# Mutating a nanobody against an iron-sulfur cluster assembly protein

The target was an iron-sulfur cluster assembly accessory protein from Nitrospiraceae, possibly a single domain of it.

Target sequence: MDSTETTVTPVITLSEAAAKEVKRLINVQGITEGGLRIGVKGGGCSGLSYTVNFDEKISQYDSVFEIDGIKVIVDAKSAIYLQGTQLDFSKDLTGGAFRFVNPNAQKTCGCGESFSA

Starting nanobody, numbered sequentially along the chain: QVQLVESGGGLVQAGGSLRLSCAASGFTYPIKATWWYRQAPGKEREWVAAILSIDDETWYADSVKGRFTISRDNAKNTVYLQMNSLKPEDTAVYYCNVLSKARPYYHGFYWGQGTQVTVSA

Co-folded model of the target and the binder:
């Protein structure tokens, strides 16, 4: 098979709502360096937890993506688990929260998702 | 022009071995990591193995530990997946997935077109 061009994909996608909220936070908090760090932590009985933070530091183990005009920082190990997911933001009954939509996130005991933003 | 070419797939009997290759060419920026994924018909793509270029650290999915080995030949810009003790459950299209910069300061994932592996009982 002749593979003359290779498809380039981002680590995650952002919903319209999530991108708007991230940009709002960047502006309100005056974030000028670094970007949105997204990661996955292992812990506890069987669960992986998603993390979302703003971070100013980028290490040699990190990859940096531009998604909807937002700089997104992901370490190489976390990227394994993040591919195919979407970051969403909901303002429904509780005032607002980021969440990841990941079809494979429920293969473990279902320890909740966590955010720190 | 960036190219990723997987090769080495084919038909093999259960218990047999195959070695897949992912040859990379045309990259302006160093490759940072390489993954193998696989996808059986009607199933979701699943991760198989990974290797980092910085220190050659490797990881494997539980379903292939002890049977598959990922390795890298930096001089040939090629990553290998040695698959031993193959089972019918290993039947899938195997894809090479590479992390490198797509432009200054920003990374992207590059995907190959895949190579078919079929393991008969």
């Amino acid at each position: 098979m002749d593979s003359t061009e290779t498809t380039v994909t981002p680590v995650i996608t952002l919903s319209e709502a999530a991108a708007k909220e991230v940009k709002r936070l960047i502006n309100v908090q005056g974030i000028t360096e670094g970007g949105l760090r997204i990661g996955v932590k292992g812990g506890g009985c069987s669960g992986l937890s998603y993390t979302v933070n703003f971070d100013e530091k980028i290490s040699q183990y990190d990859s940096v993506f531009e998604i909807d005009g937002i700089k997104v920082i992901v370490d190489a190990k976390s990227a394994i688990y993040l591919q195919g997911t979407q970051l969403d933001f909901s303002k429904d009954l509780t005032g607002g929260a980021f969440r990841f939509v990941n079809p494979n996130a429920q293969k473990t005991c279902g320890c909740g998702e966590s955010f720190s933003a | 022009q960036v190219q990723l070419v997987e090769s080495g797939g084919g038909l093999v009997q259960a218990g047999g071995s195959l070695r897949l290759s992912c040859a990379a060419s045309g990259f302006t920026y160093p490759i940072k990591a390489t993954w193998w994924y696989r996808q059986a018909p009607g199933k979701e793509r699943e991760w198989v193995a990974a290797i980092l270029s910085i220190d050659d650290e490797t990881w494997y999915a539980d379903s292939v530990k002890g049977r598959f080995t990922i390795s890298r030949d930096n001089a040939k810009n090629t990553v290998y997946l040695q698959m031993n003790s193959l089972k019918p459950e290993d039947t899938a299209v195997y894809y090479c997935n590479v992390l490198s910069k797509a432009r200054p300061y920003y990374h992207g994932f590059y995907w190959g077109q895949g190579t078919q592996v079929t393991v008969s009982a």

Nothing here was measured experimentally; all structures and binding effects are computational predictions.

## CDR3 and its neighboring loops

The first variant combined L99K, F109L and Y110F in the binder's CDR3. L99 had rested against target S63 and F65, and Y110 against target T6 and V8. F109 had shared a backbone hydrogen bond with target T9 and packed against V11, F65 and Q83. So here was the deal with this variant: it was predicted to bind the target far worse. No reliable bound structure emerged. Placing a charged lysine against target F65 may have been costly, but the three effects could not be separated.

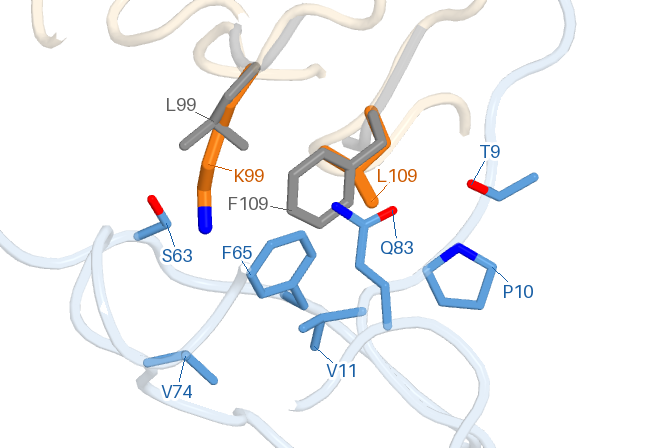
F109L and L99K laid onto the earlier pose near target V11, S63, F65 and Q83, with old side chains gray, new ones orange and target residues blue. Throughout, dashed lines are the polar contacts of just the one model drawn; the discussion ignores those that don't recur across predictions.

L52F, L99Y and Y110F came next, again on the starting design. L52 in CDR2 had only grazed target A76, while L99 met target S63 and F65 and Y110 met target T6 and V8. This variant showed greatly reduced predicted binding. Its placement on the target was uncertain. Two leucines had become bulkier aromatics, so crowding was plausible, although the lost hydroxyl at 110 could also have mattered.

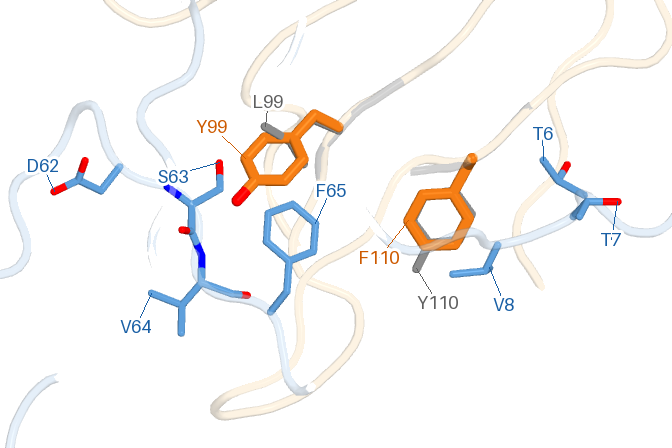
L99Y and Y110F laid onto the earlier pose, near target T6, V8, S63 and F65.

H107F changed a CDR3 histidine that lay against target S63 and F65 and hydrogen-bonded to the backbone of target V64 through both its main chain and its side chain. Benchmarked against the running best, the variant ranked far lower for predicted binding. It had no dependable pose. Phenylalanine kept a flat ring but lacked the imidazole nitrogens, suggesting that this site needed some polarity.

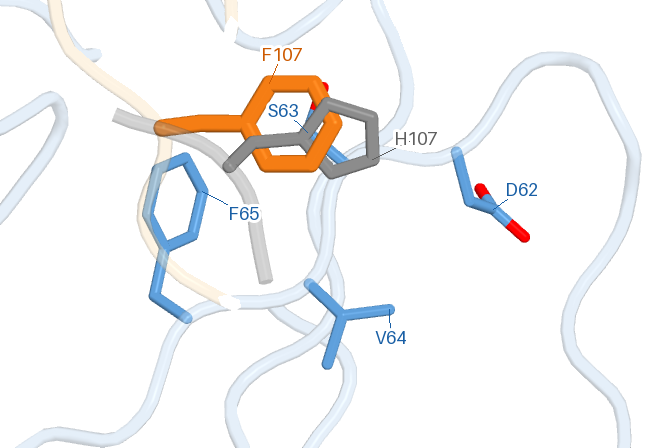
H107F beside target D62, S63, V64 and F65.

L52W, D55N and G108K altered binder residues with only glancing contacts: L52 with target A76, D55 with target Y61, and G108 with target V8, T9 and F65. With these mutations, the binder was expected to grip the target far worse. The complex could not be modelled with confidence. Light contact need not mean spare room, and tryptophan or lysine may have been too large.

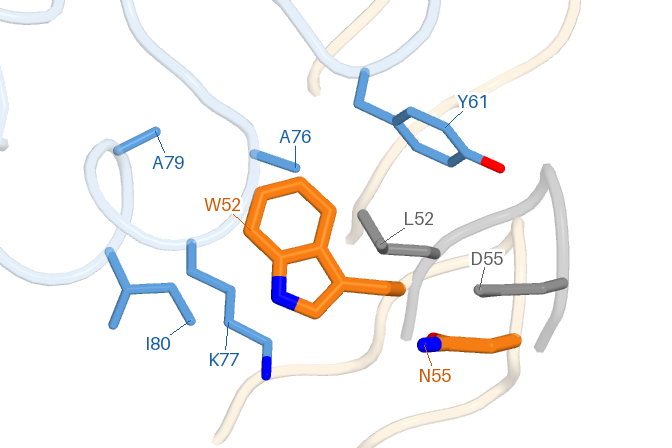
L52W and D55N near target Y61, A76, K77 and I80.

A50E replaced a small CDR2 residue that just brushed target I80. Note on A50E: predicted binding went down. No clear pose remained to inspect, but a carboxylate beside isoleucine would probably have lost water without gaining a polar partner.

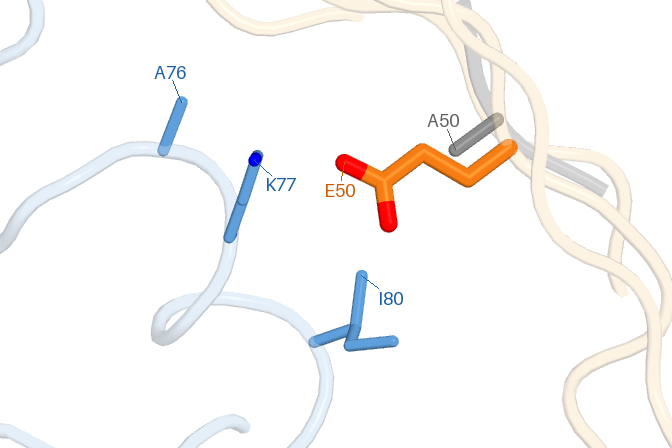
A50E near target A76, K77 and I80.

K32A, Y105F and Y110Q spanned CDR1 and CDR3. K32 had hydrogen-bonded to the backbone of target Q60 and D62, Y105 had skimmed target V64, and Y110 had covered target T6 and V8. The deal with this variant was that it bound far worse in the prediction. It found no convincing position on the target. Losing the lysine's hydrogen bonds or the ring at 110 could each have contributed. The starting design remained the running best.

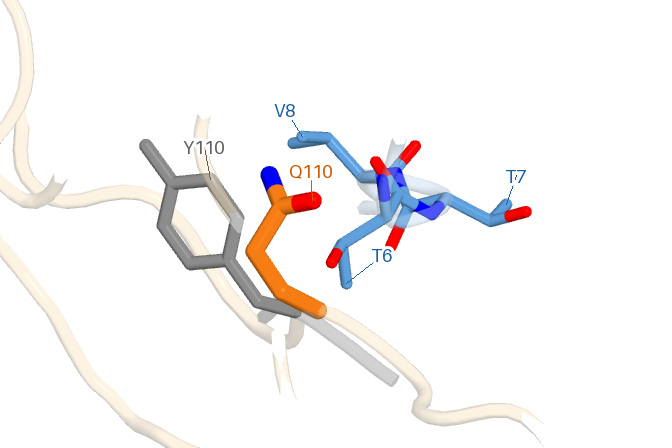
Y110Q laid onto the earlier pose beside target T6, T7 and V8.

## CDR3 between the target's strand and N-terminal segment

H107Y replaced the binder histidine that touched target S63 and F65 and bonded to the V64 backbone. The variant showed improved predicted binding and became the running best. Y107 kept the packing and the main-chain bond, though the side-chain bond to target V64 disappeared, as did packing between binder L99 and target S63. That particular histidine bond was therefore dispensable. Since tyrosine differs from phenylalanine only by a hydroxyl, the site seemed to favor a ring with a polar group, although no steady partner for the hydroxyl appeared.

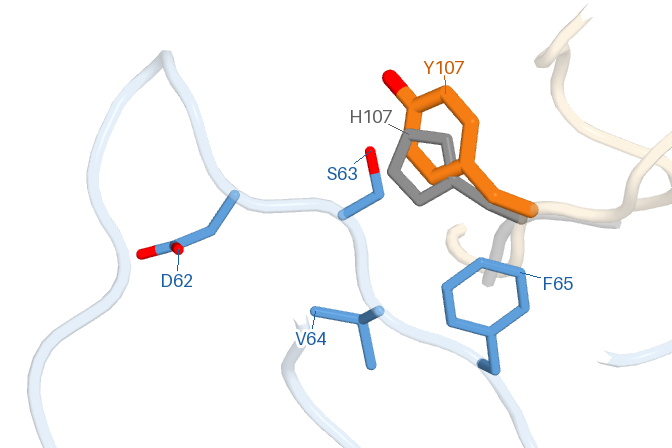
H107Y beside target D62, S63, V64 and F65.

On this new background came D55W, N97G and Y107F. Binder D55 had lightly touched target Y61, N97 had hydrogen-bonded to target Q83, and Y107 had lain along target S63 to F65. Against the running best, the variant ranked far lower for computed binding. No trustworthy pose was found. Phenylalanine at 107 was suspect from its earlier showing, but removal of the N97 amide and added bulk at 55 were also possible causes.

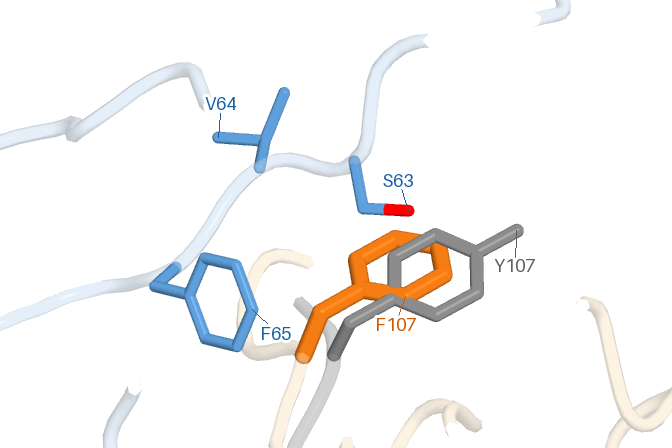
Y107F laid onto the earlier pose beside target S63, V64 and F65.

G108Y put a ring on the CDR3 glycine that sat in faint contact with target V8, T9 and F65. With G108Y, the binder was predicted to grip the target far worse. Its bound position was unresolved. Both flanking binder residues made backbone hydrogen bonds to the target, so glycine's small size or conformational freedom may have let them do so together.

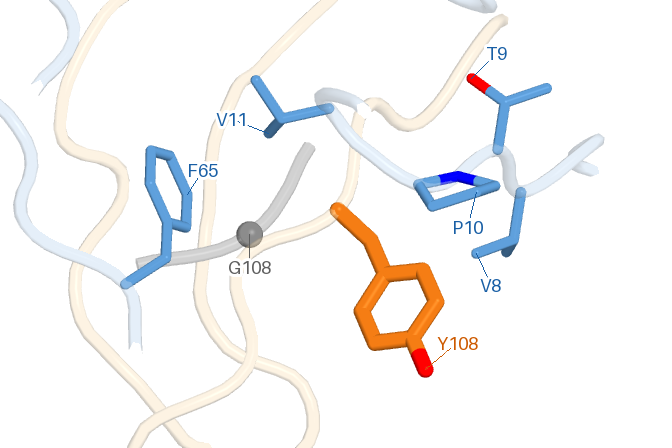
G108Y near target V8, T9, V11 and F65.

A102V, Y105G and Y107E all fell in CDR3. A102 had grazed target V8 and Y105 target V64, whereas Y107 packed against target S63 and F65. Note on this trio: modelled binding went down. V102 and G105 stayed marginal. E107 held the backbone bond to target V64 and both touched and hydrogen-bonded to S63, but no longer packed against F65. Binder Q113 gained a bond to the backbone of target E5, while K32 lost its bond to target Q60 and R103 its packing on target E66. The new polar contacts apparently did not repay these losses.

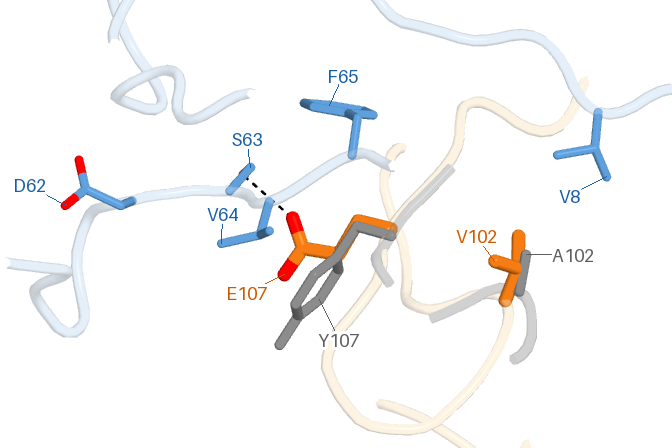
Y107E and A102V near target V8, S63, V64 and F65.

F109L was then made alone. In the running best, F109 paired with the backbone of target T9 and contacted P10, V11, F65 and Q83. Here was the deal with F109L: it was predicted to bind better, and it was carried forward with H107Y. Leucine retained those contacts except F65. Binder W35 gained packing on target Q83, and W59 gained packing and a hydrogen bond with target Y81, while binder W47, I54 and R103 lost packing on target I80, Q60 and E66, respectively. A smaller hydrophobic side chain may have let the nanobody settle differently. The mutation had also been in the first variant, a reminder that a combination says little about each member.

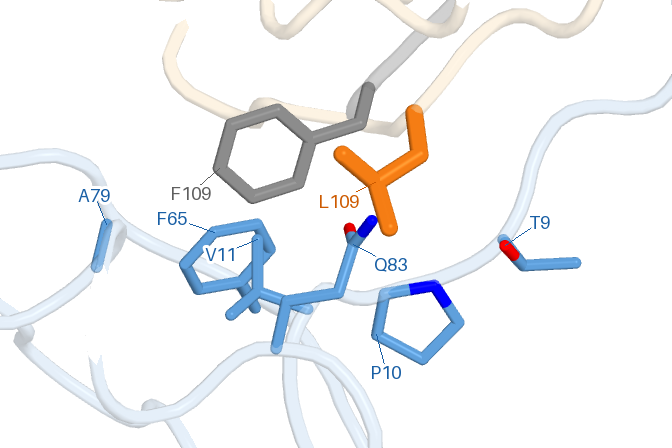
F109L among target T9, P10, V11, F65 and Q83.

Y107V removed the binder ring lying against target S63 and F65, at the residue whose backbone paired with target V64. The variant showed sharply reduced predicted binding. It yielded no reliable complex. Valine offered neither a broad face nor a polar group, and both absences probably mattered.

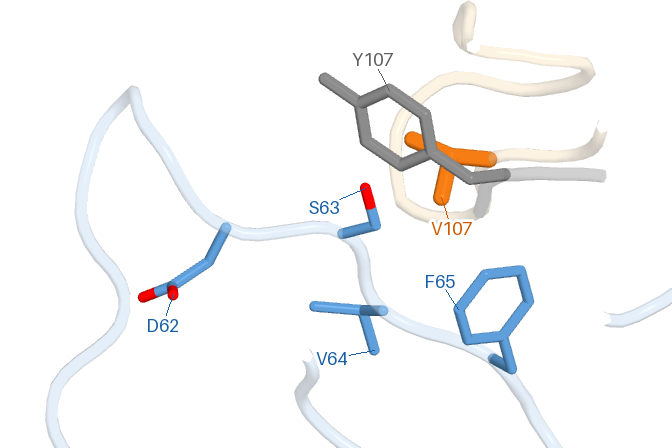
Y107V beside target D62, S63, V64 and F65.

Y106R changed the adjacent binder tyrosine, which spread across target V64, F65 and E66. Benchmarked against the running best, it ranked lower for predicted binding. Arginine made no lasting contact, despite the nearby acidic target E66. Binder R103 lost its salt bridge to that glutamate and Y107 its backbone bond to target V64, although binder W35 gained packing on target A79. The ring at 106 seemed to help hold the surrounding loop against the strand.

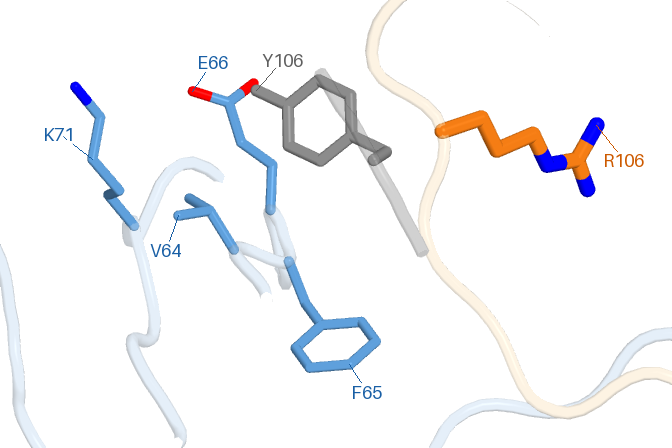
Y106R near target V64, F65, E66 and K71.

Y107I put a branched hydrocarbon where the binder's tyrosine met target S63, V64 and F65. With Y107I, the binder's computed grip on the target was far worse. No pose could be assigned with confidence. Isoleucine is larger than valine, so the result suggested that extra hydrophobic bulk could not stand in for polarity here.

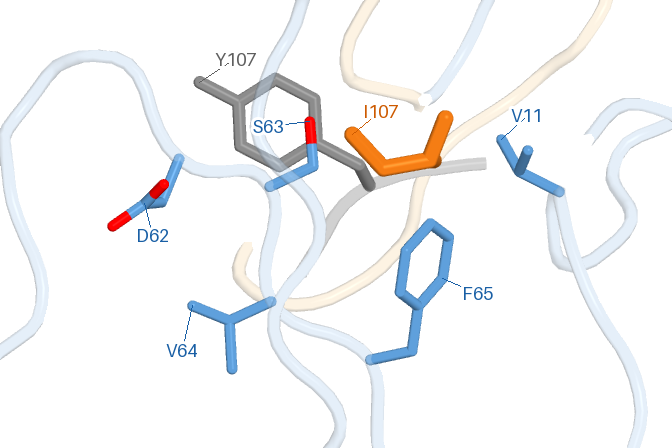
Y107I near target V11, S63, V64 and F65.

L99E, Y106W and G108I surrounded target F65. Binder L99 had packed against it, Y106 had covered it along with target V64 and E66, and G108 had brushed it and target V8 and T9. Note on this combination: predicted binding fell steeply. The bound arrangement was uncertain. A charge beside the target's ring, a larger aromatic and loss of the glycine were all plausible causes.

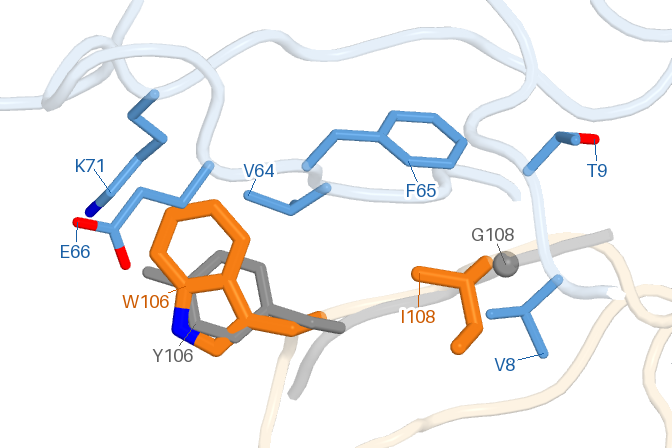
Y106W and G108I near target V8, T9, V64, F65 and E66.

L109R replaced the binder leucine that bonded to the backbone of target T9 and nestled against P10, V11 and Q83. The deal with L109R was a prediction of far worse binding. No credible pose emerged. A long, charged side chain probably suited the proline and valine surface poorly, given that both phenylalanine and leucine had been accommodated.

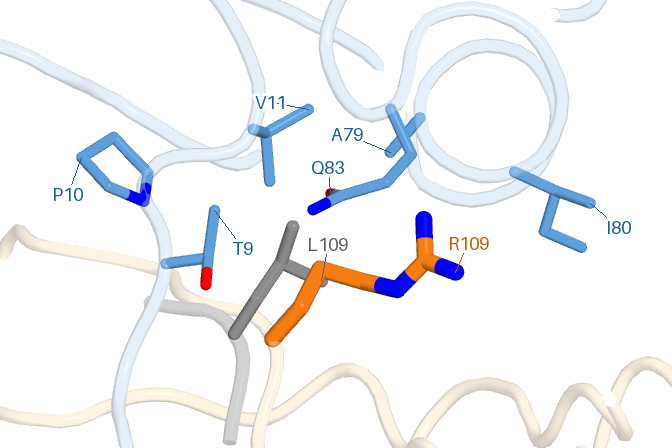
L109R near target T9, P10, V11 and Q83.

## The three CDRs along the target's helix and strand

A33S added a hydroxyl to a CDR1 alanine that only just reached target I80. The variant showed greatly reduced binding in the prediction. S33 had no consistent target contact. Binder W59 lost its packing and hydrogen bond with target Y81, while W47 regained packing on target I80. These modest shifts did not readily explain so large a drop.

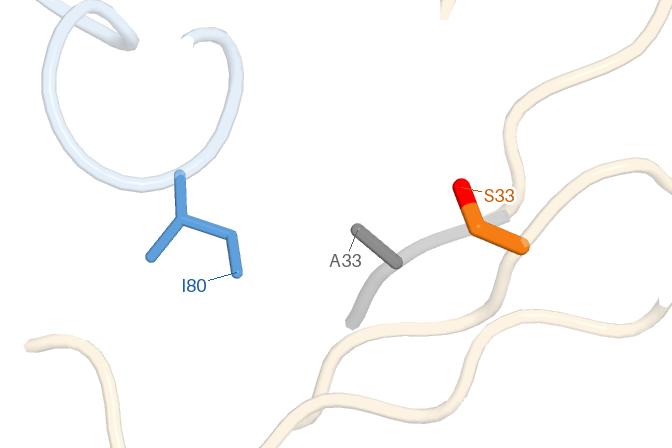
A33S beside target I80.

Y107T put a small hydroxyl-bearing residue in place of the binder ring on target S63 and F65. Compared with the running best, it ranked lower for predicted binding. Threonine kept both packing contacts and the main-chain bond to target V64, and added a side-chain bond to that backbone, while binder K32 lost its bond to target Q60. The penalty was milder than for the similarly shaped valine, supporting the inference that polarity mattered at 107.

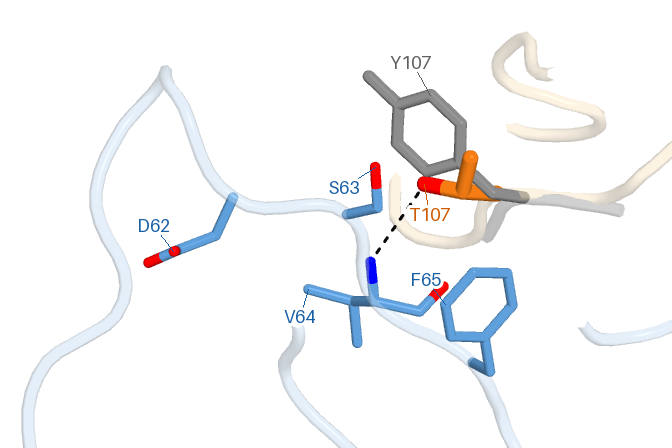
Y107T beside target D62, S63, V64 and F65.

T34I, E57Y and Y105K changed one residue in each CDR. T34 had no persistent target contact, E57 formed a salt bridge with target K77, and Y105 grazed target V64. With these mutations, the binder was predicted to grip the target better, and it became the running best. I34 still made no steady contact, Y57 only brushed target K77, and K105 remained marginal. Binder Q1 gained packing on target E5, and V2 gained packing and a backbone bond with target T6. Binder W35 and Y37 lost packing on target Q83, as did A50 on target I80. Contacts at the mutated sites did not explain the gain, and no single mutation could be credited.

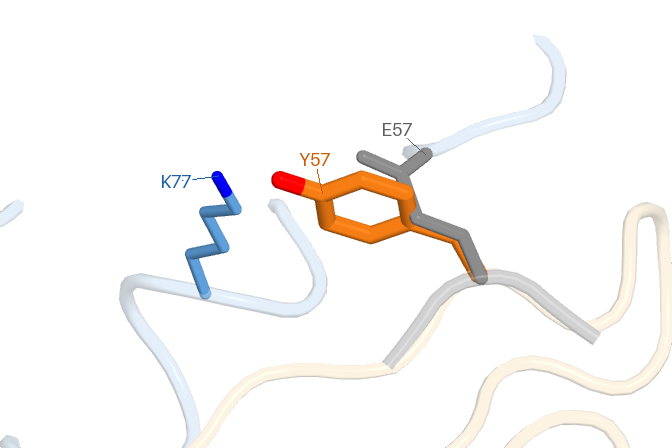
E57Y near target K77, with the old binder laid onto the new pose.

## The whole interface

The overall best design carried T34I, E57Y, Y105K, H107Y and F109L. It ranked far above the start for predicted binding, and its interface was modelled with confidence.

Final sequence: QVQLVESGGGLVQAGGSLRLSCAASGFTYPIKAIWWYRQAPGKEREWVAAILSIDDYTWYADSVKGRFTISRDNAKNTVYLQMNSLKPEDTAVYYCNVLSKARPKYYGLYWGQGTQVTVSA

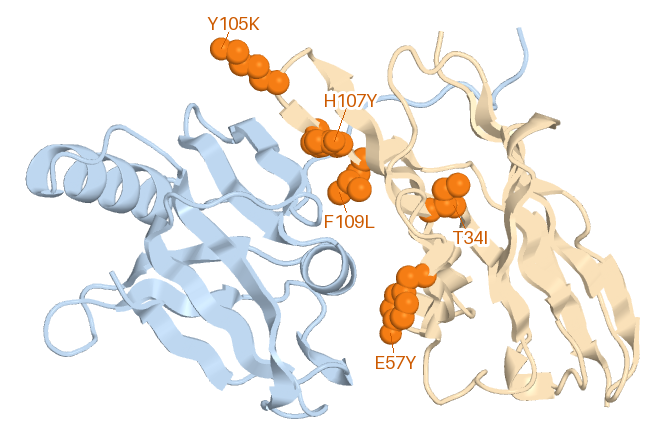
The final complex, with the target pale blue, the binder pale orange and side chains that differ from the start as orange spheres.

The predictions favored a CDR3 that bridged the target's S63 to E66 strand and its N-terminal segment, with backbone bonds from binder 107 to target V64 and from binder 109 to target T9. They favored tyrosine at 106, a ring with a polar group at 107 (tyrosine over histidine), glycine at 108 and a hydrophobic residue at 109 (leucine over phenylalanine).

Around this core, the final model placed binder L99 on target F65, Y110 on target T6 to V8, and W35, W47 and W59 around target I80. Binder K32 bonded to the backbone of target Q60 and D62, Y37 and N97 to target Q83, and R103 to target E66. None of these was mutated alone, so their individual importance remained an inference.

The predictions argued against purely hydrocarbon side chains at 107, bulk at 108, arginine at 106 or 109, and the polar mutations A33S and A50E beside target I80.